The target was a GIY-YIG domain-containing protein, and the binder was a nanobody (VHH).

Target sequence: MHYVYVLECADGSLYTGYTTDVERRVREHDAGEGAKYTRGRTPVELRHTEAYETKSAAMSREYEIKQFSRARKERLIE

Starting nanobody: QVQLVESGGGLVQVGGSLRLSCVVSGSVSSLNTMGWYRQAPGKRREMVADILVDGTALYAGSVKGRFTISRDNAKKTSYLQMNNVKPEDTGVYYCRLSGPEVYWGQGTQVTVSS

Computed backbone of the complex, before any changes:
Amino acid sequence: MHYVYVLECADGSLYTGYTTDVERRVREHDAGEGAKYTRGRTPVELRHTEAYETKSAAMSREYEIKQFSRARKERLIE
Amino acid sequence: QVQLVESGGGLVQVGGSLRLSCVVSGSVSSLNTMGWYRQAPGKRREMVADILVDGTALYAGSVKGRFTISRDNAKKTSYLQMNNVKPEDTGVYYCRLSGPEVYWGQGTQVTVSS
Repeated sequence: MHYVYVLECADGSLYTGYTTDVERRVREHDAGEGAKYTRGRTPVELRHTEAYETKSAAMSREYEIKQFSRARKERLIE
Repeated sequence: QVQLVESGGGLVQVGGSLRLSCVVSGSVSSLNTMGWYRQAPGKRREMVADILVDGTALYAGSVKGRFTISRDNAKKTSYLQMNNVKPEDTGVYYCRLSGPEVYWGQGTQVTVSS
């Protein structure tokens, strides 16, 4: 199963990513081993997930969410 | 239209147990992450537990080891088993269906009394 997820970082910023293992990926971000963007912004909080049967569907959605304004992303995580 | 209906809330004594249920009704294209959130008066809603499509459960640190989330996809239902409850567990518990569209239940009150 392929997941798109949204994290809230310690400074309130939002990070969108793709993974096949949500629990592992969140632990990596919290340890500062996830993405460059999140390293100085830990701890992170998982705010949203979406599941897809294919990698291409998940990555297409990840790209779409990354294009959203802050206000639009907040509607996903409310 | 999609509705999420919580049940099982109520009064429970410190150290006791309570089981919440959330039934998804209406047409959804597919079930996705099912979650439980809670809100105490004057506080922001916080995540309690999520259960992913593959059955992986994720917990807030404050409930880990005491609460268990599970799901029954055939019944479109998620469950939150609350054990060894504490006064700080008091609040309104909301179920959430995560996906391209997000759905919330109306909430069920849980009150922990000494």

The site centred on the target's strand from E45 to Y52, along with Y3 and E8 on neighbouring strands and helical residues such as V22, E23 and L76. The nanobody met it with all three CDRs and some framework. Numbering is sequential along each chain, with no antibody scheme applied. Nothing was measured in a lab: every structure was computed, and each outcome was called from the predicted interface.

## Variant 1: V53S, V102G

Honestly, the V53S/V102G mutant looked like a big step backward from the starting design in the prediction. V53 in CDR2 had rested against the target's A51, and V102 in CDR3 against its L76. Serine is polar and glycine has no side chain, so both edits gave up hydrophobic surface. That may have been the problem, but no reliable pose emerged to check it against.

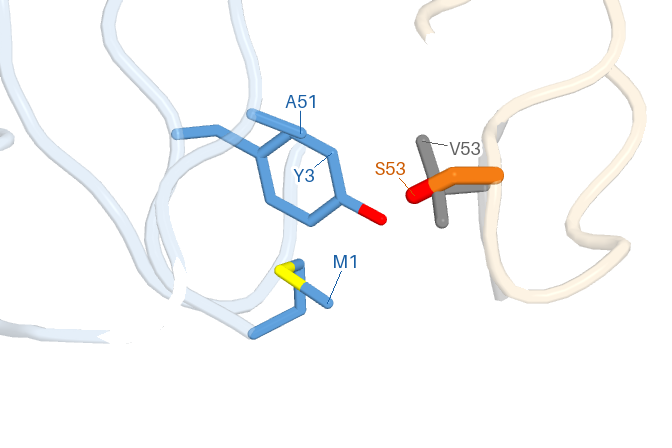
V53S overlaid on the earlier pose near target M1, Y3 and A51, with the old side chain gray, the new one orange and target residues blue. Only one of the repeated predictions is pictured each time, with dashes for its possible hydrogen bonds; the text counts only contacts that most of the models share.

## Variant 2: T56L, S98A, G99A

The set T56L, S98A and G99A was predicted to underperform the starting design. In CDR2, T56 had touched the target's E23. In CDR3, S98 had hydrogen-bonded to target H48 and the T49 backbone, while G99 reached H48 through its own backbone. Alanine lacks serine's hydroxyl, a plausible cost, though the uncertain pose left the three edits unresolved.

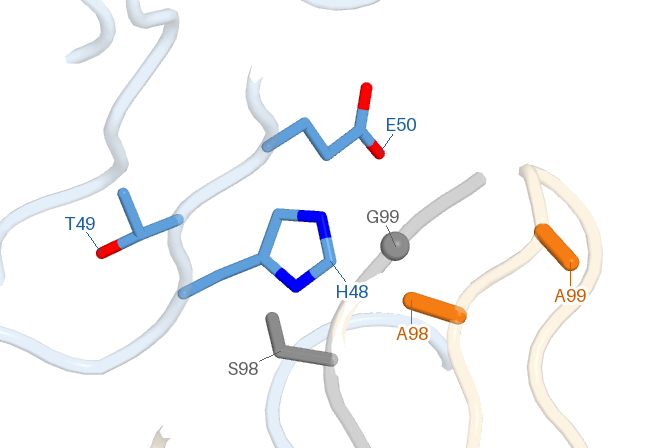
S98A and G99A beside target H48, T49 and E50.

## Variant 3: D54G, G99A, P100G

For D54G, G99A and P100G, the computed binding verdict was strongly unfavorable. D54 in CDR2 had only grazed the target's Y3, while G99 bonded to its H48 and P100 lay against its E50. Trading rigid proline for flexible glycine could have loosened CDR3, but the variant had no convincing placement to confirm that.

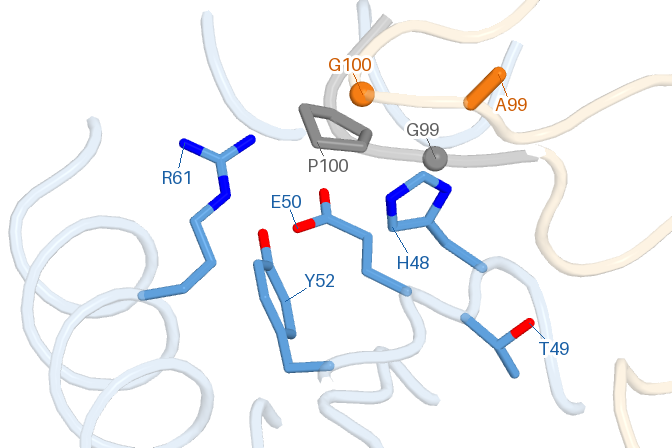
P100G and G99A overlaid on the earlier pose, with target H48, T49, E50, Y52 and R61.

## Variant 4: N32H, G99H, P100L

The N32H/G99H/P100L mutant looked like a large modelled setback. N32 in CDR1 had sat against the target's E50 and A51, hydrogen-bonding to the A51 backbone, with G99 and P100 along the same strand. All three replacements were bulkier, so crowding was one possible explanation. No dependable pose was found.

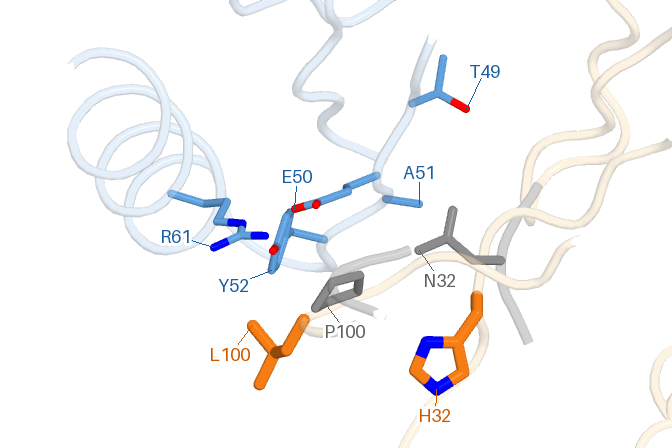
P100L and N32H near target T49, E50, A51, Y52 and R61.

## Variant 5: T33I, L58I, G99R

Together, T33I, L58I and G99R ranked far below the starting design in the prediction, with no trustworthy pose. T33 in CDR1 had hydrogen-bonded to the target's T49, and L58 in CDR2 had leaned on its E23. The most drastic change was putting a long, charged arginine where G99 approached target H48, which made it a suspect, though it was not tested alone.

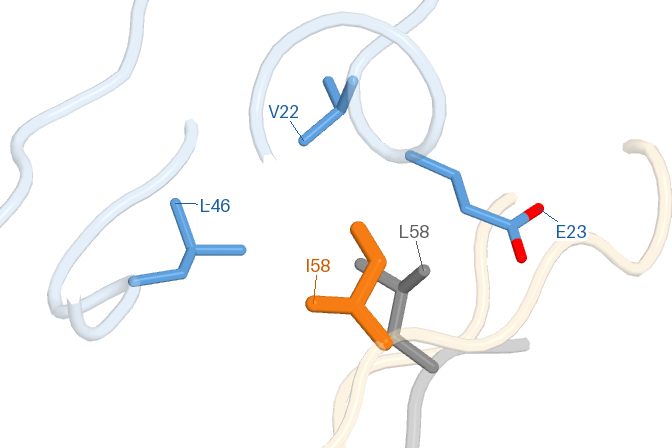
L58I beside target V22, E23 and L46.

## Variant 6: D50T, P100R

Looking at D50T and P100R, the predicted verdict was strongly favorable, and this became the best design so far. Where P100 had lain against the target's E50, R100 formed a salt bridge with its E64 and packed against its R61 despite their like charges. T50 in CDR2 only brushed target L46, as D50 had, but it removed a negative charge facing a fairly acidic site. Either edit could have helped.

Elsewhere, binder L31 picked up the target's M1 and E53, and framework M47 met its E45, while binder N32 let go of target E50 and A51.

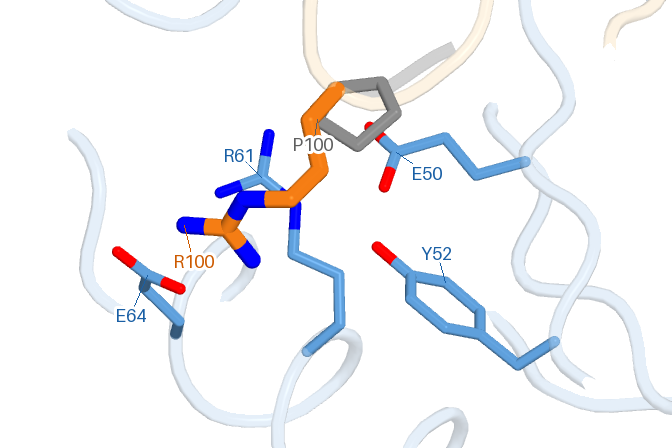
P100R among target E50, Y52, R61 and E64.

## Variant 7: L58F, R100P

The L58F/R100P mutant looked like a step backward from variant 6 in the model. The restored proline returned to the target's E50 and made a backbone hydrogen bond to its R61, but the salt bridge to E64 was gone. F58 kept the leucine's contacts with target V22 and E23, trading V26 for L46. Framework hydrogen bonds to the target's strand also dropped out. This fitted a useful role for R100, although the phenylalanine could have shared the blame.

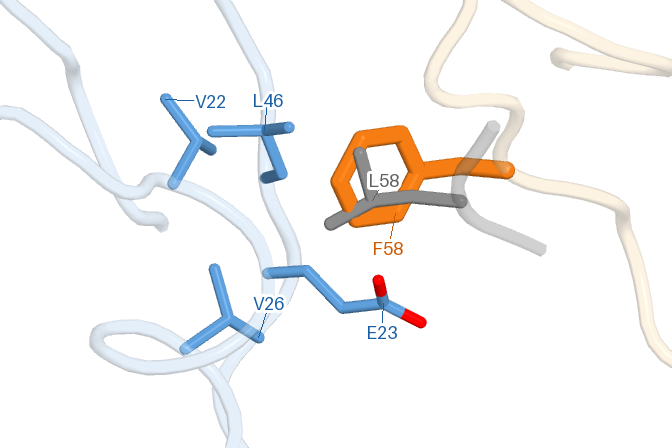
L58F beside target V22, E23, V26 and L46.

## Variant 8: V28I, T33V, T56V

The combination of V28I, T33V and T56V was predicted to outperform variant 6 and became the best design so far. V33 packed against the target's T49, where threonine had made a hydrogen bond. The two side chains have nearly the same shape, so a nonpolar contact apparently served well enough. Position 28 in CDR1 made no lasting contact before or after, and position 56 still only skimmed target E23. With a few contacts lost elsewhere, the interface did not clearly explain the gain.

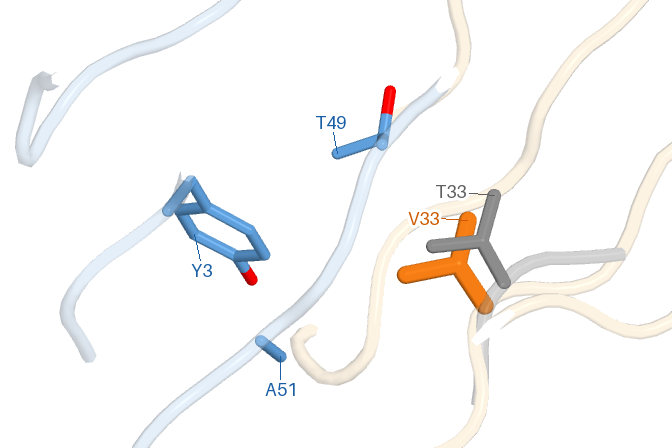
T33V near target Y3, T49 and A51.

## Variant 9: L31N, S98T, R100Y

For L31N, S98T and R100Y, the modelled verdict was heavily unfavorable against variant 8, and no pose was credible. L31 had covered the target's M1 and E53, S98 had bonded to its T49 backbone, and R100 had paired with its E64. Asparagine is less hydrophobic than leucine, threonine adds a branch, and tyrosine cannot make a salt bridge, so any of them could have hurt.

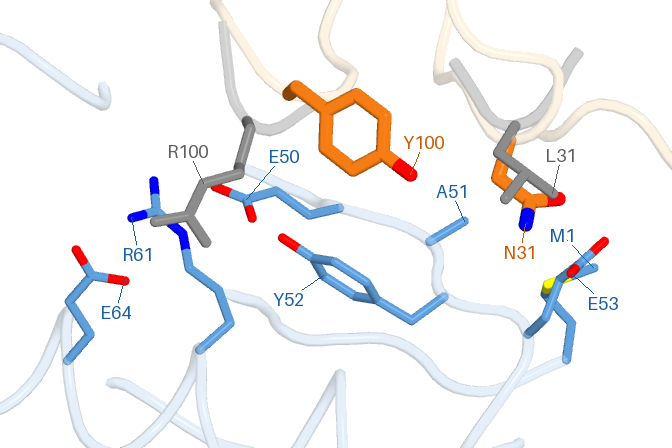
R100Y and L31N overlaid on the earlier pose, with target M1, E50, A51, Y52, E53, R61 and E64.

## Variant 10: S98G, G99P, R100Y

The S98G/G99P/R100Y mutant looked like a major step down in the prediction. The nanobody took a different pose: G98 had no stable contact, P99 moved to the target's E23 and V26, and Y100 sat against its V22, E23 and L46, hydrogen-bonding to E23. Losing the serine hydroxyl and arginine charge while stiffening the loop probably unseated CDR3 from its old place by target T49 and E64.

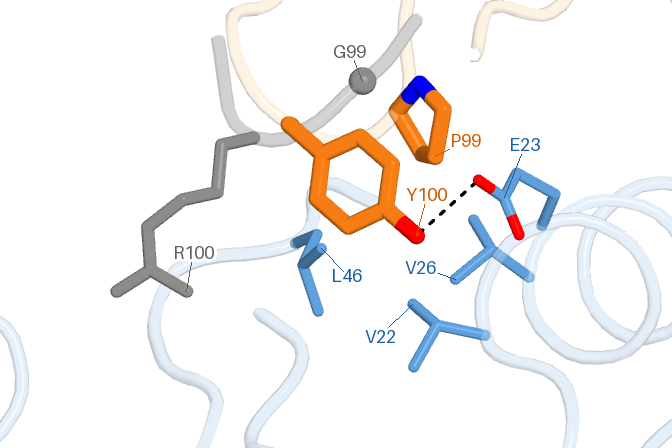
R100Y and G99P near target V22, E23, V26 and L46, with the old binder overlaid on the new pose.

## Variant 11: V53L, G99L

The pair V53L and G99L fell short of variant 8 in the computed ranking. L53 packed against the target's M1 and A51, which valine had only brushed. L99, like the glycine by this stage, hardly engaged target H48 and E50. The contacts did not explain the decline, but extra packing was evidently no guarantee of a better prediction.

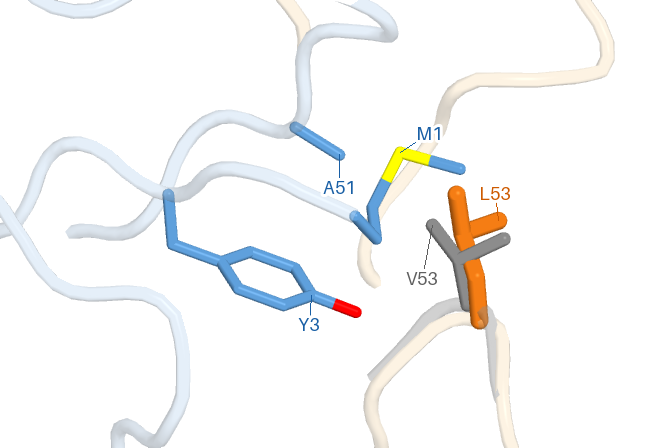
V53L beside target M1, Y3 and A51.

## Variant 12: V53P, D54E, L58I

Looking at V53P, D54E and L58I, the predicted verdict was favorable, making this the best design so far. P53 settled against the target's A51 and may have stiffened CDR2. E54, one methylene longer than aspartate, turned a glancing contact with target Y3 into a hydrogen bond. I58 kept target V22 and E23 and exchanged V26 for L46, while binder L31 gained target Y52. The loop seemed to fit more closely, though no single edit could be credited.

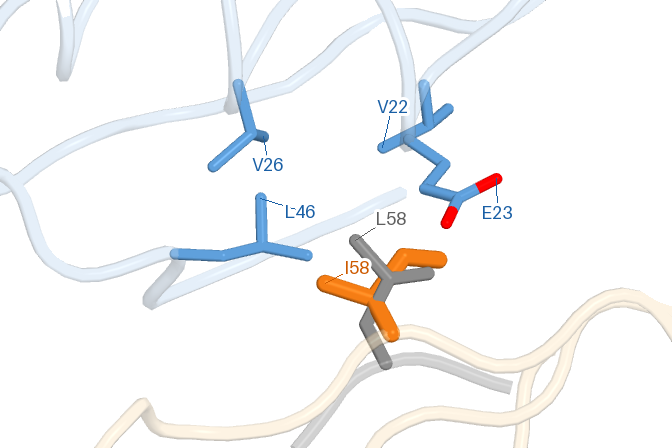
L58I among target V22, E23, V26 and L46.

## Variant 13: V33I, G99S

Honestly, the V33I/G99S mutant looked like a wash in the model, so variant 12 stayed. I33 kept the contact with the target's T49 and extended to its Y3, while S99 remained marginal at target H48 and E50. Both positions apparently had room for a little more side chain. This also hinted that isoleucine at 33 had not been the main trouble in variant 5.

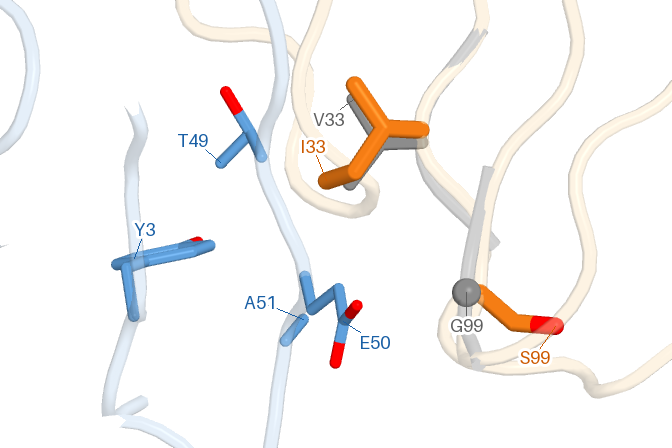
V33I and G99S near target Y3, T49, E50 and A51.

## Variant 14: L31Y, I58R, S98N

The set L31Y, I58R and S98N was predicted to trail variant 12 badly, without a settled pose. L31 had fitted against the target's M1, A51, Y52 and E53, where tyrosine may have been too large. Arginine at 58 might have paired with target E23, but it also put a charge by the hydrophobic V22 and L46. Asparagine may not have reproduced serine's short hydrogen bond to the target's T49 backbone.

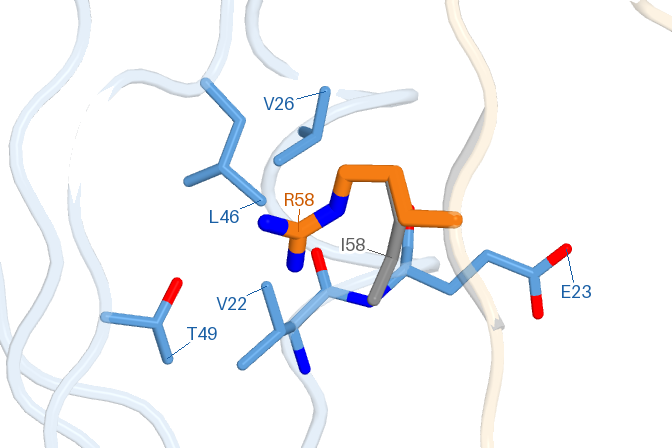
I58R overlaid on the earlier pose, with target V22, E23, V26, L46 and T49.

## Variant 15: L52E, E54P

For L52E and E54P, the computed verdict was sharply unfavorable. In CDR2, L52 had packed against the target's Y3 and V22, and E54 had hydrogen-bonded to Y3. Glutamate at 52 would put a charge on that hydrophobic patch, and proline at 54 could not supply the side-chain bond. Both edits plausibly undermined the same spot, though no firm pose showed it.

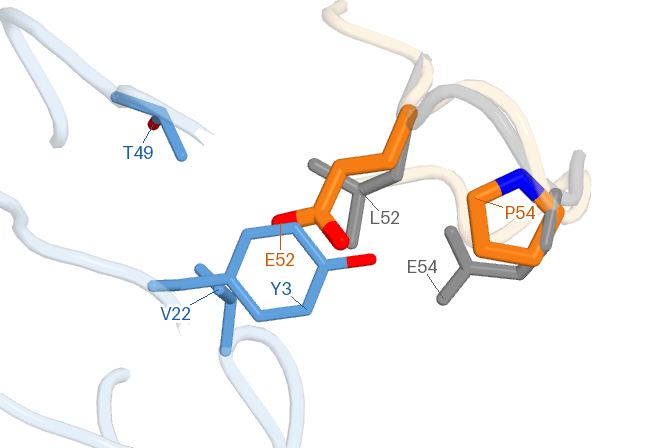
L52E and E54P overlaid on the earlier pose, with target Y3, V22 and T49.

## Variant 16: A57K, I58F, R96N

The A57K/I58F/R96N mutant looked like a large predicted loss and could not be placed reliably. A57 in CDR2 had barely reached the target's E23, and I58 had sat against its V22, E23 and L46. R96 in CDR3 had hydrogen-bonded to target H48 and the L76 backbone, a span probably too long for asparagine. Phenylalanine at 58 had still allowed a pose in variant 7, which cast some suspicion on the other edits.

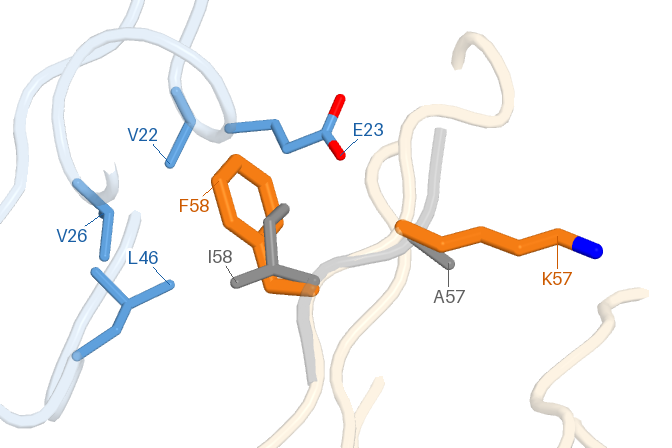
I58F and A57K overlaid on the earlier pose, with target V22, E23, V26 and L46.

## Variant 17: A57R, R96Y

The pair A57R and R96Y ranked far behind variant 12 in the prediction, again with no clear pose. Tyrosine lacks the flexible reach and multiple donors with which R96 had linked the target's H48 and L76. A positive charge at 57, near target E23, did not rescue it. Both variants that replaced R96 also changed A57, so those effects could not be separated.

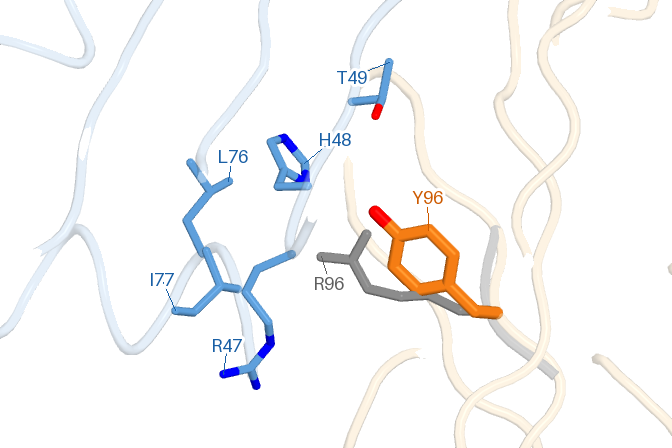
R96Y overlaid on the earlier pose, with target R47, H48, T49, L76 and I77.

## Variant 18: L31I, I58Y

Looking at L31I and I58Y, the modelled verdict was strongly unfavorable. Isoleucine branches closer to the backbone than leucine, which may have spoiled the fit around the target's M1 and A51 to E53. Tyrosine brought a large ring and a hydroxyl to where I58 had met target V22, E23 and L46. Without a reliable pose, both explanations remained guesses.

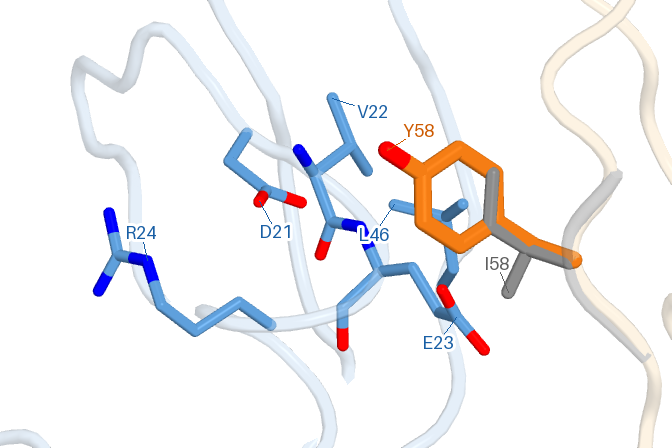
I58Y overlaid on the earlier pose, with target D21, V22, E23, R24 and L46.

## The resulting design

Variant 12 was the best overall, with a confidently predicted interface that ranked far above the start. It carried V28I, T33V, D50T, V53P, D54E, T56V, L58I and P100R.

Final sequence: QVQLVESGGGLVQVGGSLRLSCVVSGSISSLNVMGWYRQAPGKRREMVATILPEGVAIYAGSVKGRFTISRDNAKKTSYLQMNNVKPEDTGVYYCRLSGREVYWGQGTQVTVSS

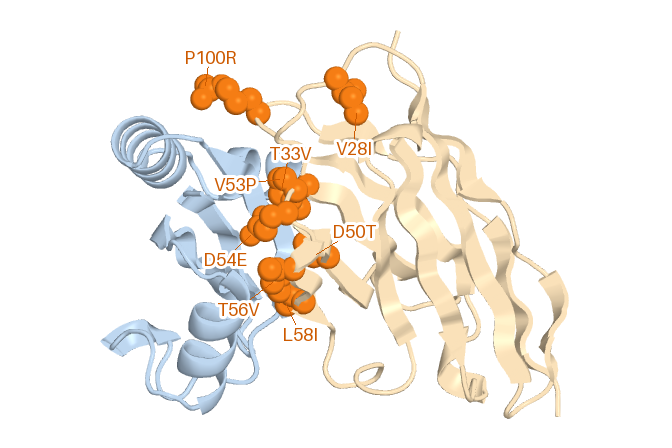
The whole final complex, with the target pale blue, the binder pale orange and side chains that differ from the start as orange spheres.

## What this target wants

The predictions favored polar anchors in CDR3: R96 reaching the target's H48 and L76 backbone, S98 bonding to its T49 backbone, and R100 pairing with its E64. In CDR1 and CDR2 they favored mostly aliphatic packing, with L31 by target M1 and A51 to E53, valine or isoleucine at 33 on target T49, and L52 and I58 on the patch formed by target Y3, V22 and L46. T50 lay against target L46, P53 against A51, and E54 bonded to Y3. Framework Y37, R44, M47 and W104 added contacts with the target's R47, E8, E45 and E78, respectively, but were never varied.

The predictions disfavored variants that replaced R96, S98, R100 or L31, put a charge at 52, 57 or 58, or placed an aromatic ring at 58. At 99, only glycine and serine appeared in designs that held their ground. Since every variant combined edits, these preferences were better supported as a pattern than as rules for any single position.